Nanobody designs against an OmpR/PhoB-type domain

A tryptophan on a strand marks this site, which is otherwise built from helices and loops. The target is an OmpR/PhoB-type domain-containing protein from Frankiaceae, and the binder is a nanobody. Every structure and binding effect here is computed, not measured.

Target sequence: MHLDRASWEARADGRRLDLTYLEFEVLDFLVRSPGRVHSRAVLLRDVWGNQGEGGPVPGERSVDVLITRLRNKIGPGRRHEIETVRRVGYRYRPAEAAAQR

Starting nanobody: QVQLVESGGGLVQAGGSLRLSCTASGRTSSIYLMAWFRQAPGKERDRVSAIGVGKGGTWYHDSVKGRFTISRDNAKNTVYLQMNSLKPEDTAVYYCAANGEDYTLRADNYEYWGQGTQVTVSS

A model of the two together, with the target as the first chain:
């Protein structure tokens, strides 16, 4: 998984991923701290910009929907690198780290 | 169901400055990314700068880095483009564009567009 913020490009196995803004920003947020679990609330706060009242406040299900779309765009070879931690949130776990368990 | 209105264009001498504004109205809660594009006569429309929601970032085309600054005022649903050190080659119609959740980051994949504002930089 390779991200370049200067060009707003993401690649998986050399293939360019055709991401939305939120998909790119969630992916970048996760891959910057591999192994760290981020709650849905943290993702809404830091990626969606949800802070306090005012404006729309998408629910935590919106994070789940976006993660599903992101996994589908990444494809079957790497979708497992975005892990669900049940009842806690999501993390990025590169395949090399998982293989070393 | 989102309307974008640009303002701030005009005629300016090379080396001068302008600030463009883009105000969004309607169902603005569905907008996660706003951008400025420009198109000179006979040229393709190019993305100049963009700014998204959250703690994400800004994006700048290399030709404007260090000279242009994009900013956002969420209370006013307004995005600004501060253009400094203007050059004749910055002459173009500048368009505001915005994307919701289902549109990608590709420069040719924007959902909403303003009518454009002319910027002319004389030598």
């Amino acid at each position: 998984m390779h991200l370049d913020r200067a060009s707003w490009e993401a690649r998986a196995d050399g293939r360019r991923l055709d991401l939305t803004y939120l998909e790119f920003e969630v992916l970048d947020f996760l891959v910057r701290s591999p192994g760290r679990v981020h709650s849905r609330a943290v993702l809404l706060r830091d990626v969606w910009g949800n802070q306090g009242e005012g404006g729309p406040v998408p629910g935590e299900r919106s994070v789940d929907v976006l993660i599903t779309r992101l996994r589908n765009k990444i494809g079957p070879g790497r979708r497992h690198e975005i892990e669900t931690v049940r009842r806690v949130g999501y993390r990025y776990r590169p395949a090399e780290a998982a293989a070393q368990r | 169901q989102v309307q974008l209105v640009e303002s701030g264009g005009g005629l300016v001498q090379a080396g001068g400055s302008l600030r463009l504004s883009c105000t969004a109205s309607g169902r603005t809660s569905s907008i996660y990314l706003m951008a400025w594009f420009r198109q000179a006569p006979g040229k393709e429309r190019d993305r100049v700068s963009a700014i998204g929601v959250g703690k994400g970032g800004t994006w700048y085309h290399d030709s404007v880095k260090g000279r242009f600054t994009i900013s956002r005022d969420n209370a006013k649903n307004t995005v600004y483009l501060q253009m400094n050190s203007l050059k004749p080659e910055d002459t173009a119609v500048y368009y505001c564009a915005a994307n919701g959740e289902d549109y990608t980051l590709r420069a040719d994949n924007y959902e909403y567009w303003g009518q454009g504002t002319q910027v002319t930089v004389s030598s």

Numbering runs sequentially along each chain, with no antibody scheme. Each swap is made in the binder's working design, the best so far, and judged against it.

At the start, the target's W8 meets binder residues L33, R47, A50, W59 and L105. In CDR2, binder V53 hydrogen-bonds through its backbone to target Y21 and rests against W48, while binder K55 holds target D46 by a salt bridge and a backbone hydrogen bond. CDR3 forms salt bridges with target D18 and R69.

Per the model, G54→R probably impairs recognition of the target. This CDR2 glycine lies lightly against the target's D46 to G49. Arginine hydrogen-bonds to target Q51, but binder V53 loses Y21 and W48, and binder K55 loses its backbone bond to D46. A side chain here seems to unseat its neighbours.

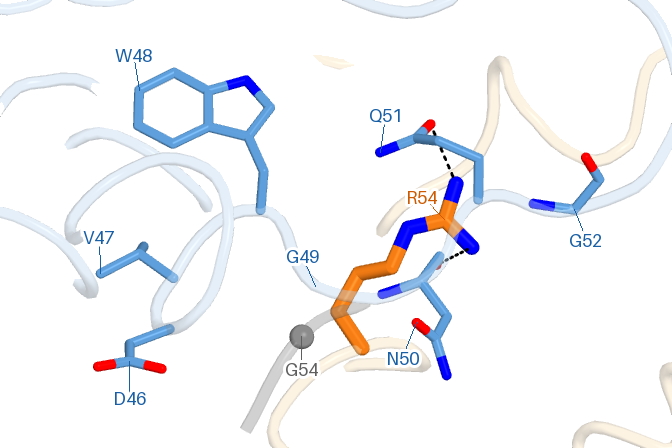
G54→R beside target D46 to Q51, with the old side chain gray, the new one orange and target residues blue. In every panel, a dashed line is a polar contact in that particular model; only those that persist from model to model count as bonds in the text.

G56→F in CDR2 is predicted to leave binding about as it is. Where glycine only skims the surface, phenylalanine lies against target F29 and R32 and makes a backbone hydrogen bond to R5. Binder K55 loses its salt bridge, which may offset the gain.

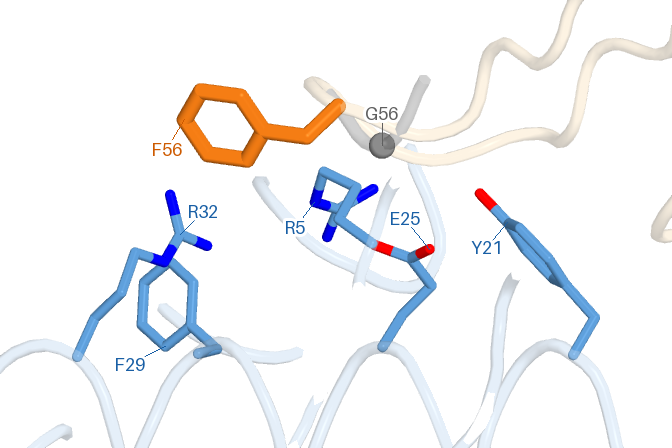
G56→F with target R5, F29 and R32.

If the binder takes on R106→N, its engagement will likely be preserved. This CDR3 position trades a salt bridge with target D18 for a hydrogen bond, and CDR1 picks up bonds to the backbone of target E53. The positive charge appears dispensable.

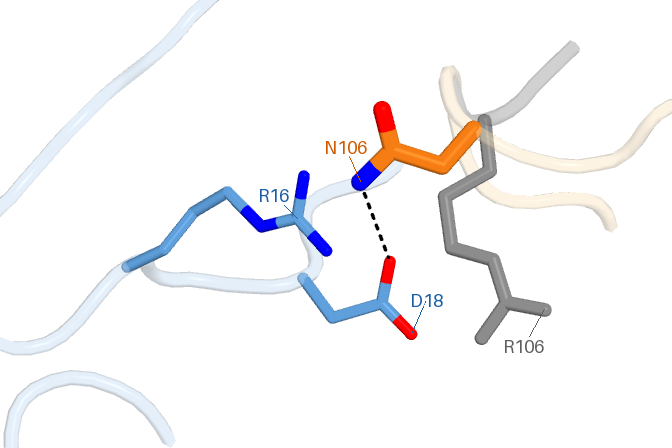
R106→N with target R16 and D18.

By the model's reckoning, G54→Q gives a weaker binder than the working design. Glutamine reaches target Q51, but binder V53 and K55 lose the same contacts as with arginine. Since glutamine is neutral, charge is unlikely to be the cause.

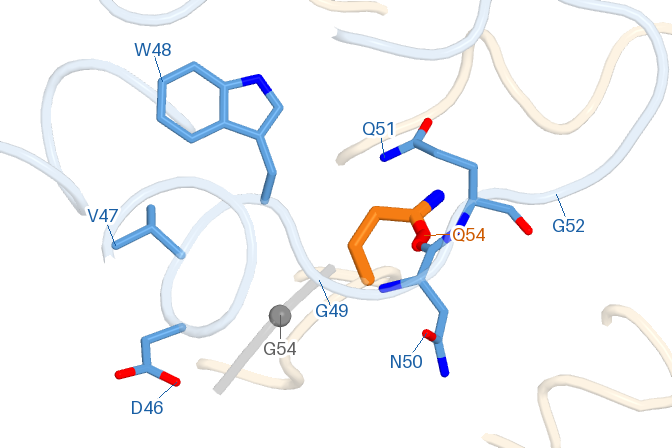
G54→Q beside target D46 to Q51.

For G52→M, the computed call is strongly unfavorable. This CDR2 glycine just grazes target Y21, and with methionine the model cannot place the binder reliably. There are no new contacts to read, though lack of room is a plausible cause.

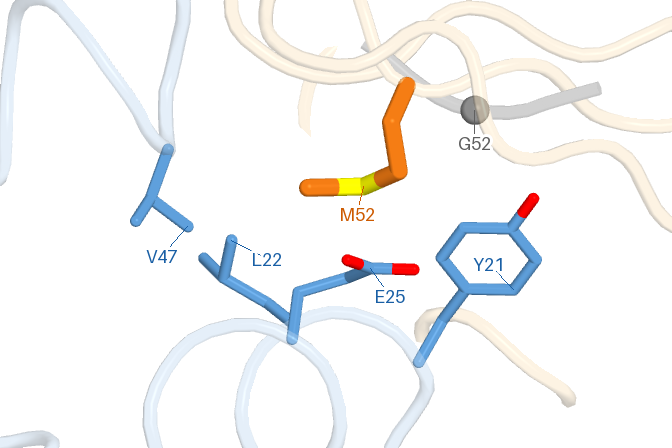
G52→M with target Y21, L22, E25 and V47.

Per the model, Y103→F probably leaves recognition intact. Either ring at this CDR3 position only brushes target T20 and Y21, so the hydroxyl seems to contribute little.

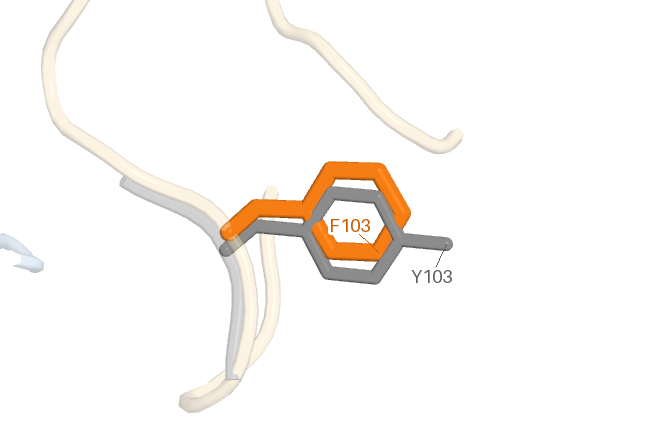
Y103→F, with no target residue near enough to draw.

Y32→M in CDR1 leaves predicted binding about the same. Tyrosine rests against target L22 and W48, whereas methionine keeps only L22. A flexible hydrophobic side chain apparently serves as well as the ring.

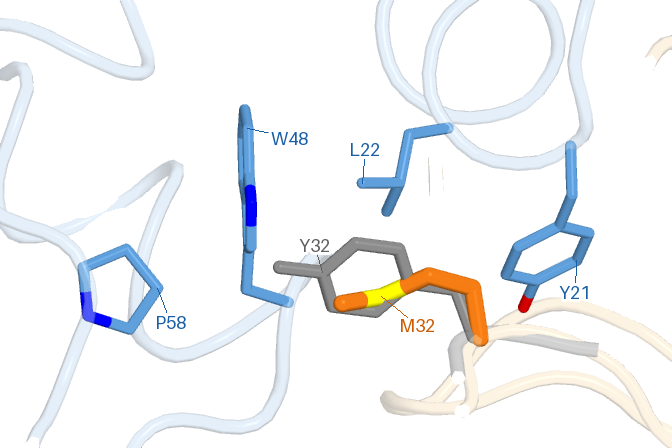
Y32→M with target L22 and W48.

With S29→T, engagement will likely be preserved. Serine and threonine both make only glancing contact with target P56, so the added methyl group in CDR1 has little to act on.

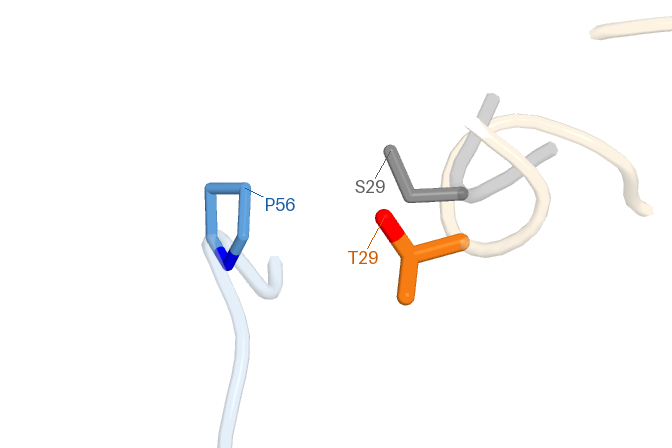
S29→T with target P56.

The model rates G52→T a far weaker binder than the working design. Glycine's light touch on target Y21 again gives way to a complex with no dependable arrangement. Even a short, branched side chain seems too much.

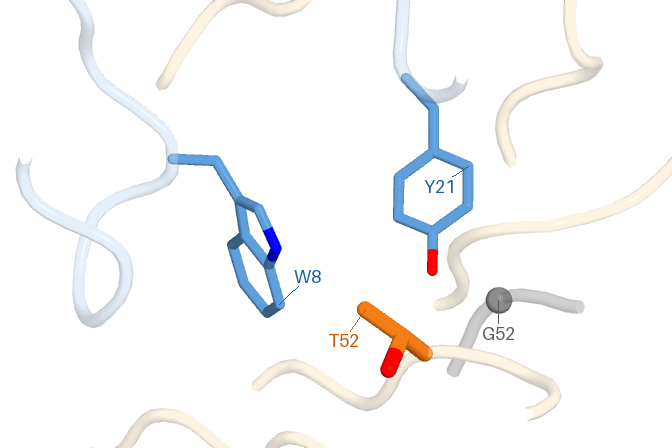
G52→T with target W8 and Y21.

The predicted effect of G52→S is strongly unfavorable. Serine contacts target W8 and Y21 and hydrogen-bonds to the latter, but the binder shifts. Its V53 loses Y21 and W48, and its K55 loses the backbone bond to D46. Glycine's value probably lies in letting the loop sit close.

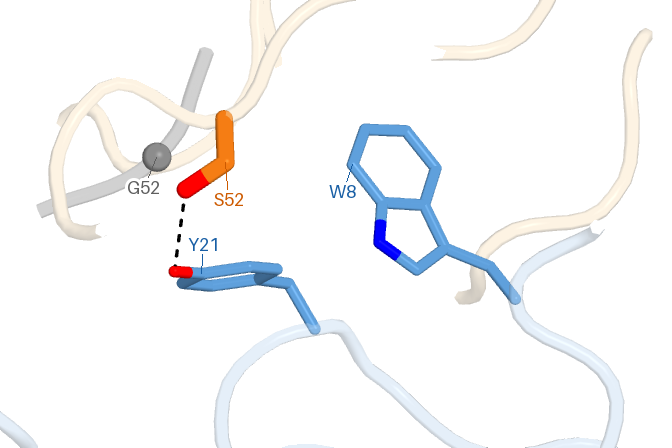
G52→S with target W8 and Y21.

Per the model, G57→N probably leaves recognition intact. Replacing a lightly touching CDR2 glycine, asparagine hydrogen-bonds to target R5 and E25 and lies against Y21. Meanwhile binder K55 loses its bonds to D46 and binder V53 leaves W48, so gains and losses may cancel.

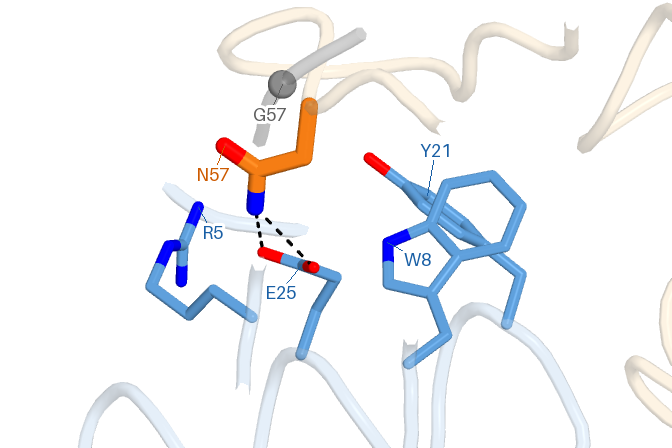
G57→N with target R5, Y21 and E25.

Y32→F is expected to leave binding as it is. Like methionine, phenylalanine keeps target L22 and gives up W48, suggesting that neither the W48 contact nor the hydroxyl is essential.

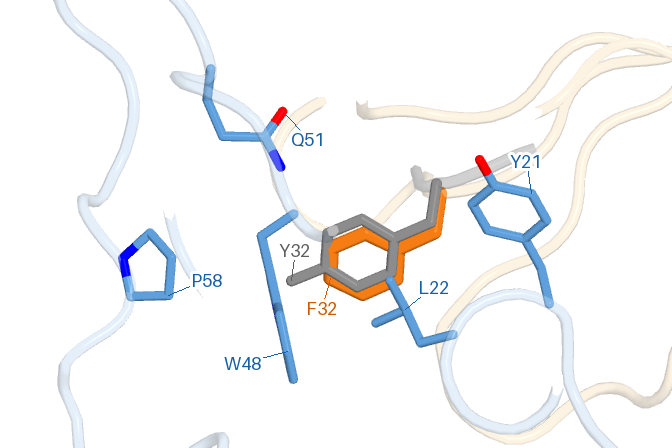
Y32→F with target L22 and W48.

If the binder takes on G54→K, its engagement will likely be impaired. Lysine hydrogen-bonds to the backbone of target N50, yet binder V53 and K55 suffer the same losses as with arginine and glutamine. Each of these long side chains finds a partner, apparently at the expense of the loop's seating.

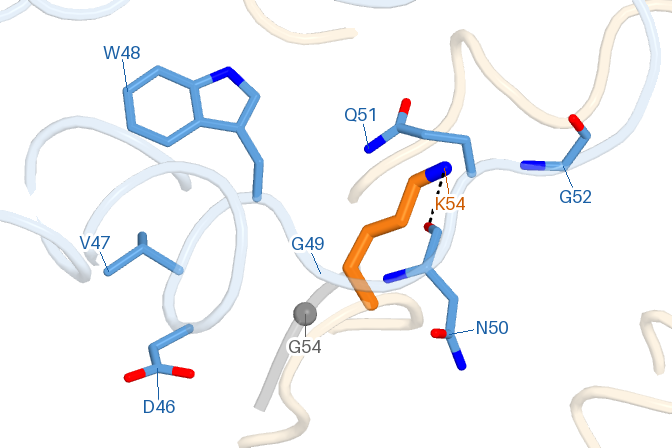
G54→K beside target D46 to Q51.

By the model's reckoning, L105→V is a weaker binder than the working design. This CDR3 leucine nestles among target W8, T20, Y21 and F24, with a backbone hydrogen bond to L19. Valine keeps that bond but no longer reaches T20 or F24, and CDR3 loses its bonds to target D18 and the D102 salt bridge to target R69. Filling this hydrophobic patch probably steadies the whole loop.

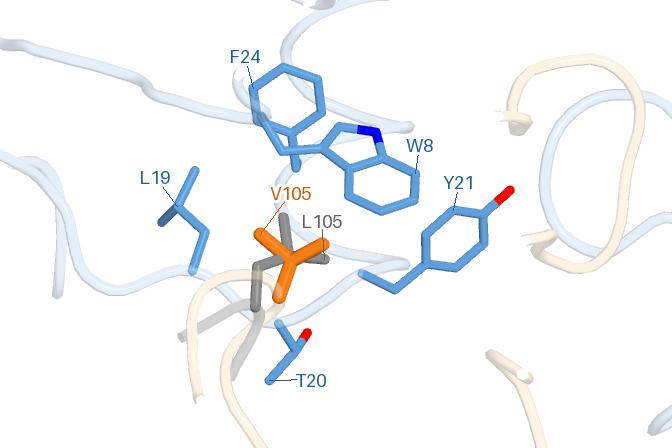
L105→V with target W8, L19, T20, Y21 and F24.

For K55→R, the computed call is favorable. Lysine pairs with target D46, close to the like charge of R45. Arginine instead forms salt bridges with target E25 and D28, hydrogen-bonds to the E25 backbone and lies against F29 and V47. Its broad guanidinium group suits neighbouring carboxylates, which seems to outweigh the nearby target R5 and R32 and the loss of a few contacts elsewhere, including binder R106's salt bridge. The swap joins the working design.

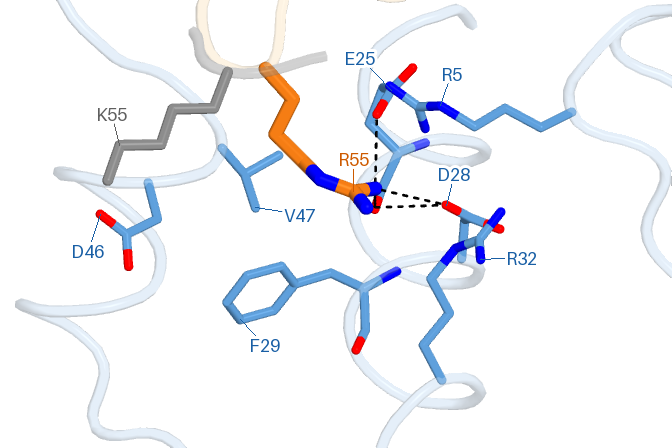
K55→R with target E25, D28, F29, D46 and V47.

Per the model, Y32→F, now alongside R55, probably leaves recognition intact. In this background both rings contact target L22 and Q51, and the hydroxyl again looks optional. The working design keeps tyrosine.

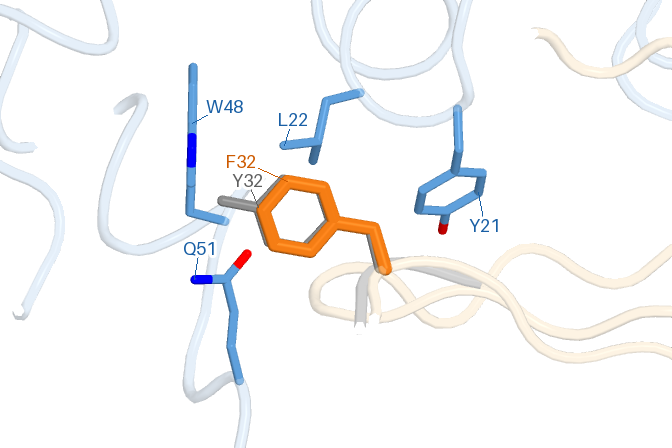
Y32→F with target L22 and Q51.

G52→F is predicted to weaken binding greatly. With a ring in place of the glycine beside target Y21, no reliable complex emerges. Small or large, polar or hydrophobic, every replacement tried here fares badly, pointing to a need for glycine's size or backbone freedom.

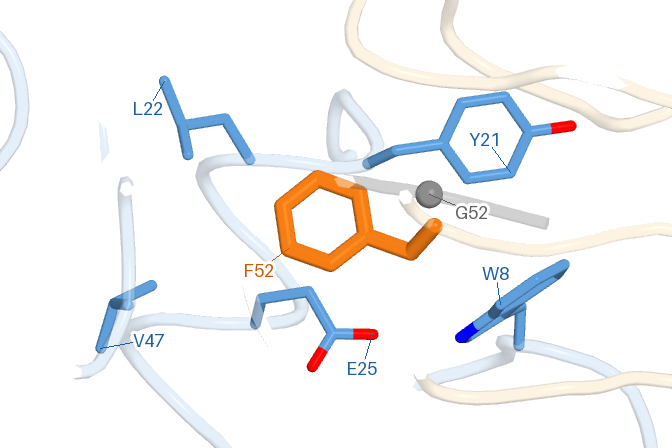
G52→F with target W8, Y21 and L22.

With G56→Y, engagement will likely be impaired. Glycine here only grazes target Y21. Tyrosine adds a backbone bond to target R5 but lacks the F29 and R32 contacts that phenylalanine made. Binder R55 now lies against F29 and may compete for that surface, but both ring and background differ, so the cause is uncertain.

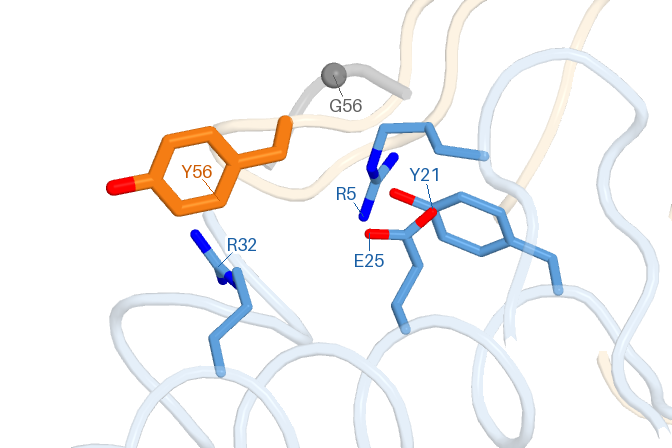
G56→Y with target R5, Y21, E25 and R32.

By the model's reckoning, A50→F is a stronger binder than the working design. Both side chains at this CDR2 position touch target W8, but an aromatic ring can plausibly cover more of the indole than a methyl group can. Binder T58 gains a backbone hydrogen bond to W8, while binder L33 leaves W8 and binder V53 loosens its contact with Y21. The swap is kept.

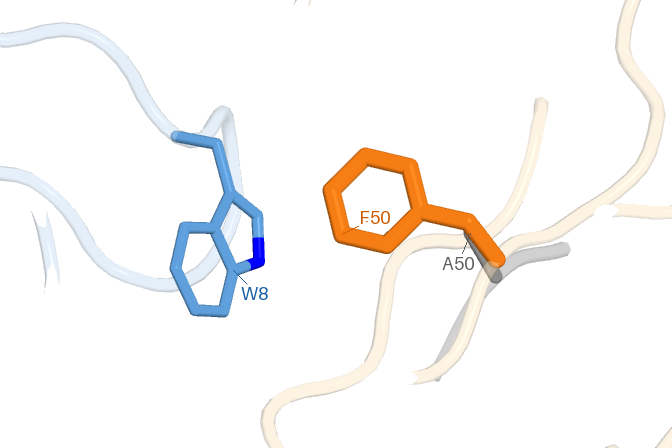
A50→F with target W8.

The best design overall carries K55→R and A50→F. It is predicted to bind far better than the starting nanobody, and its interface is modelled with confidence.

Final nanobody: QVQLVESGGGLVQAGGSLRLSCTASGRTSSIYLMAWFRQAPGKERDRVSFIGVGRGGTWYHDSVKGRFTISRDNAKNTVYLQMNSLKPEDTAVYYCAANGEDYTLRADNYEYWGQGTQVTVSS

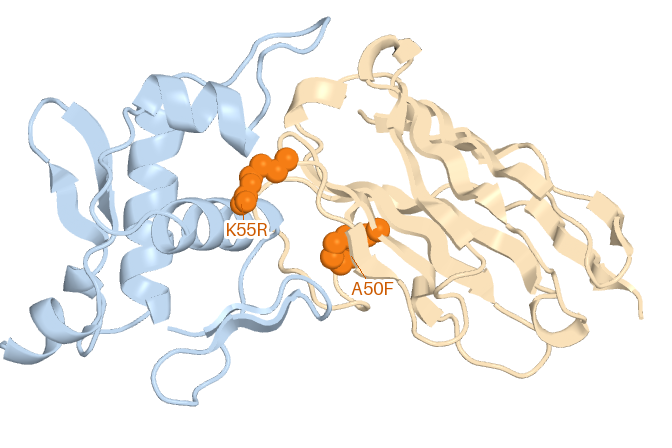
The final complex, with the target pale blue, the binder pale orange and the changed side chains as orange spheres.

The predictions favor a binder that covers the target's W8 and Y21. That means phenylalanine at binder position 50, with W59 also against the tryptophan, and leucine at 105, long enough to reach target F24. Arginine is favored at 55, where it pairs with target E25 and D28. Backbone hydrogen bonds from binder V53, G57, T58 and L105 complete this core, while binder T104 and D102 hold target D18 and R69, though these residues, L105 aside, are mostly untested by swaps.

There is latitude at binder position 32, where each hydrophobic side chain tried keeps target L22, and the changes tried at 29, 57, 103 and 106 make little difference. The predictions argue against shortening L105, against tyrosine at 56 alongside R55, and against long side chains at 54. Above all they favor keeping glycine at 52, where even a new hydrogen bond does not make up for displacing CDR2.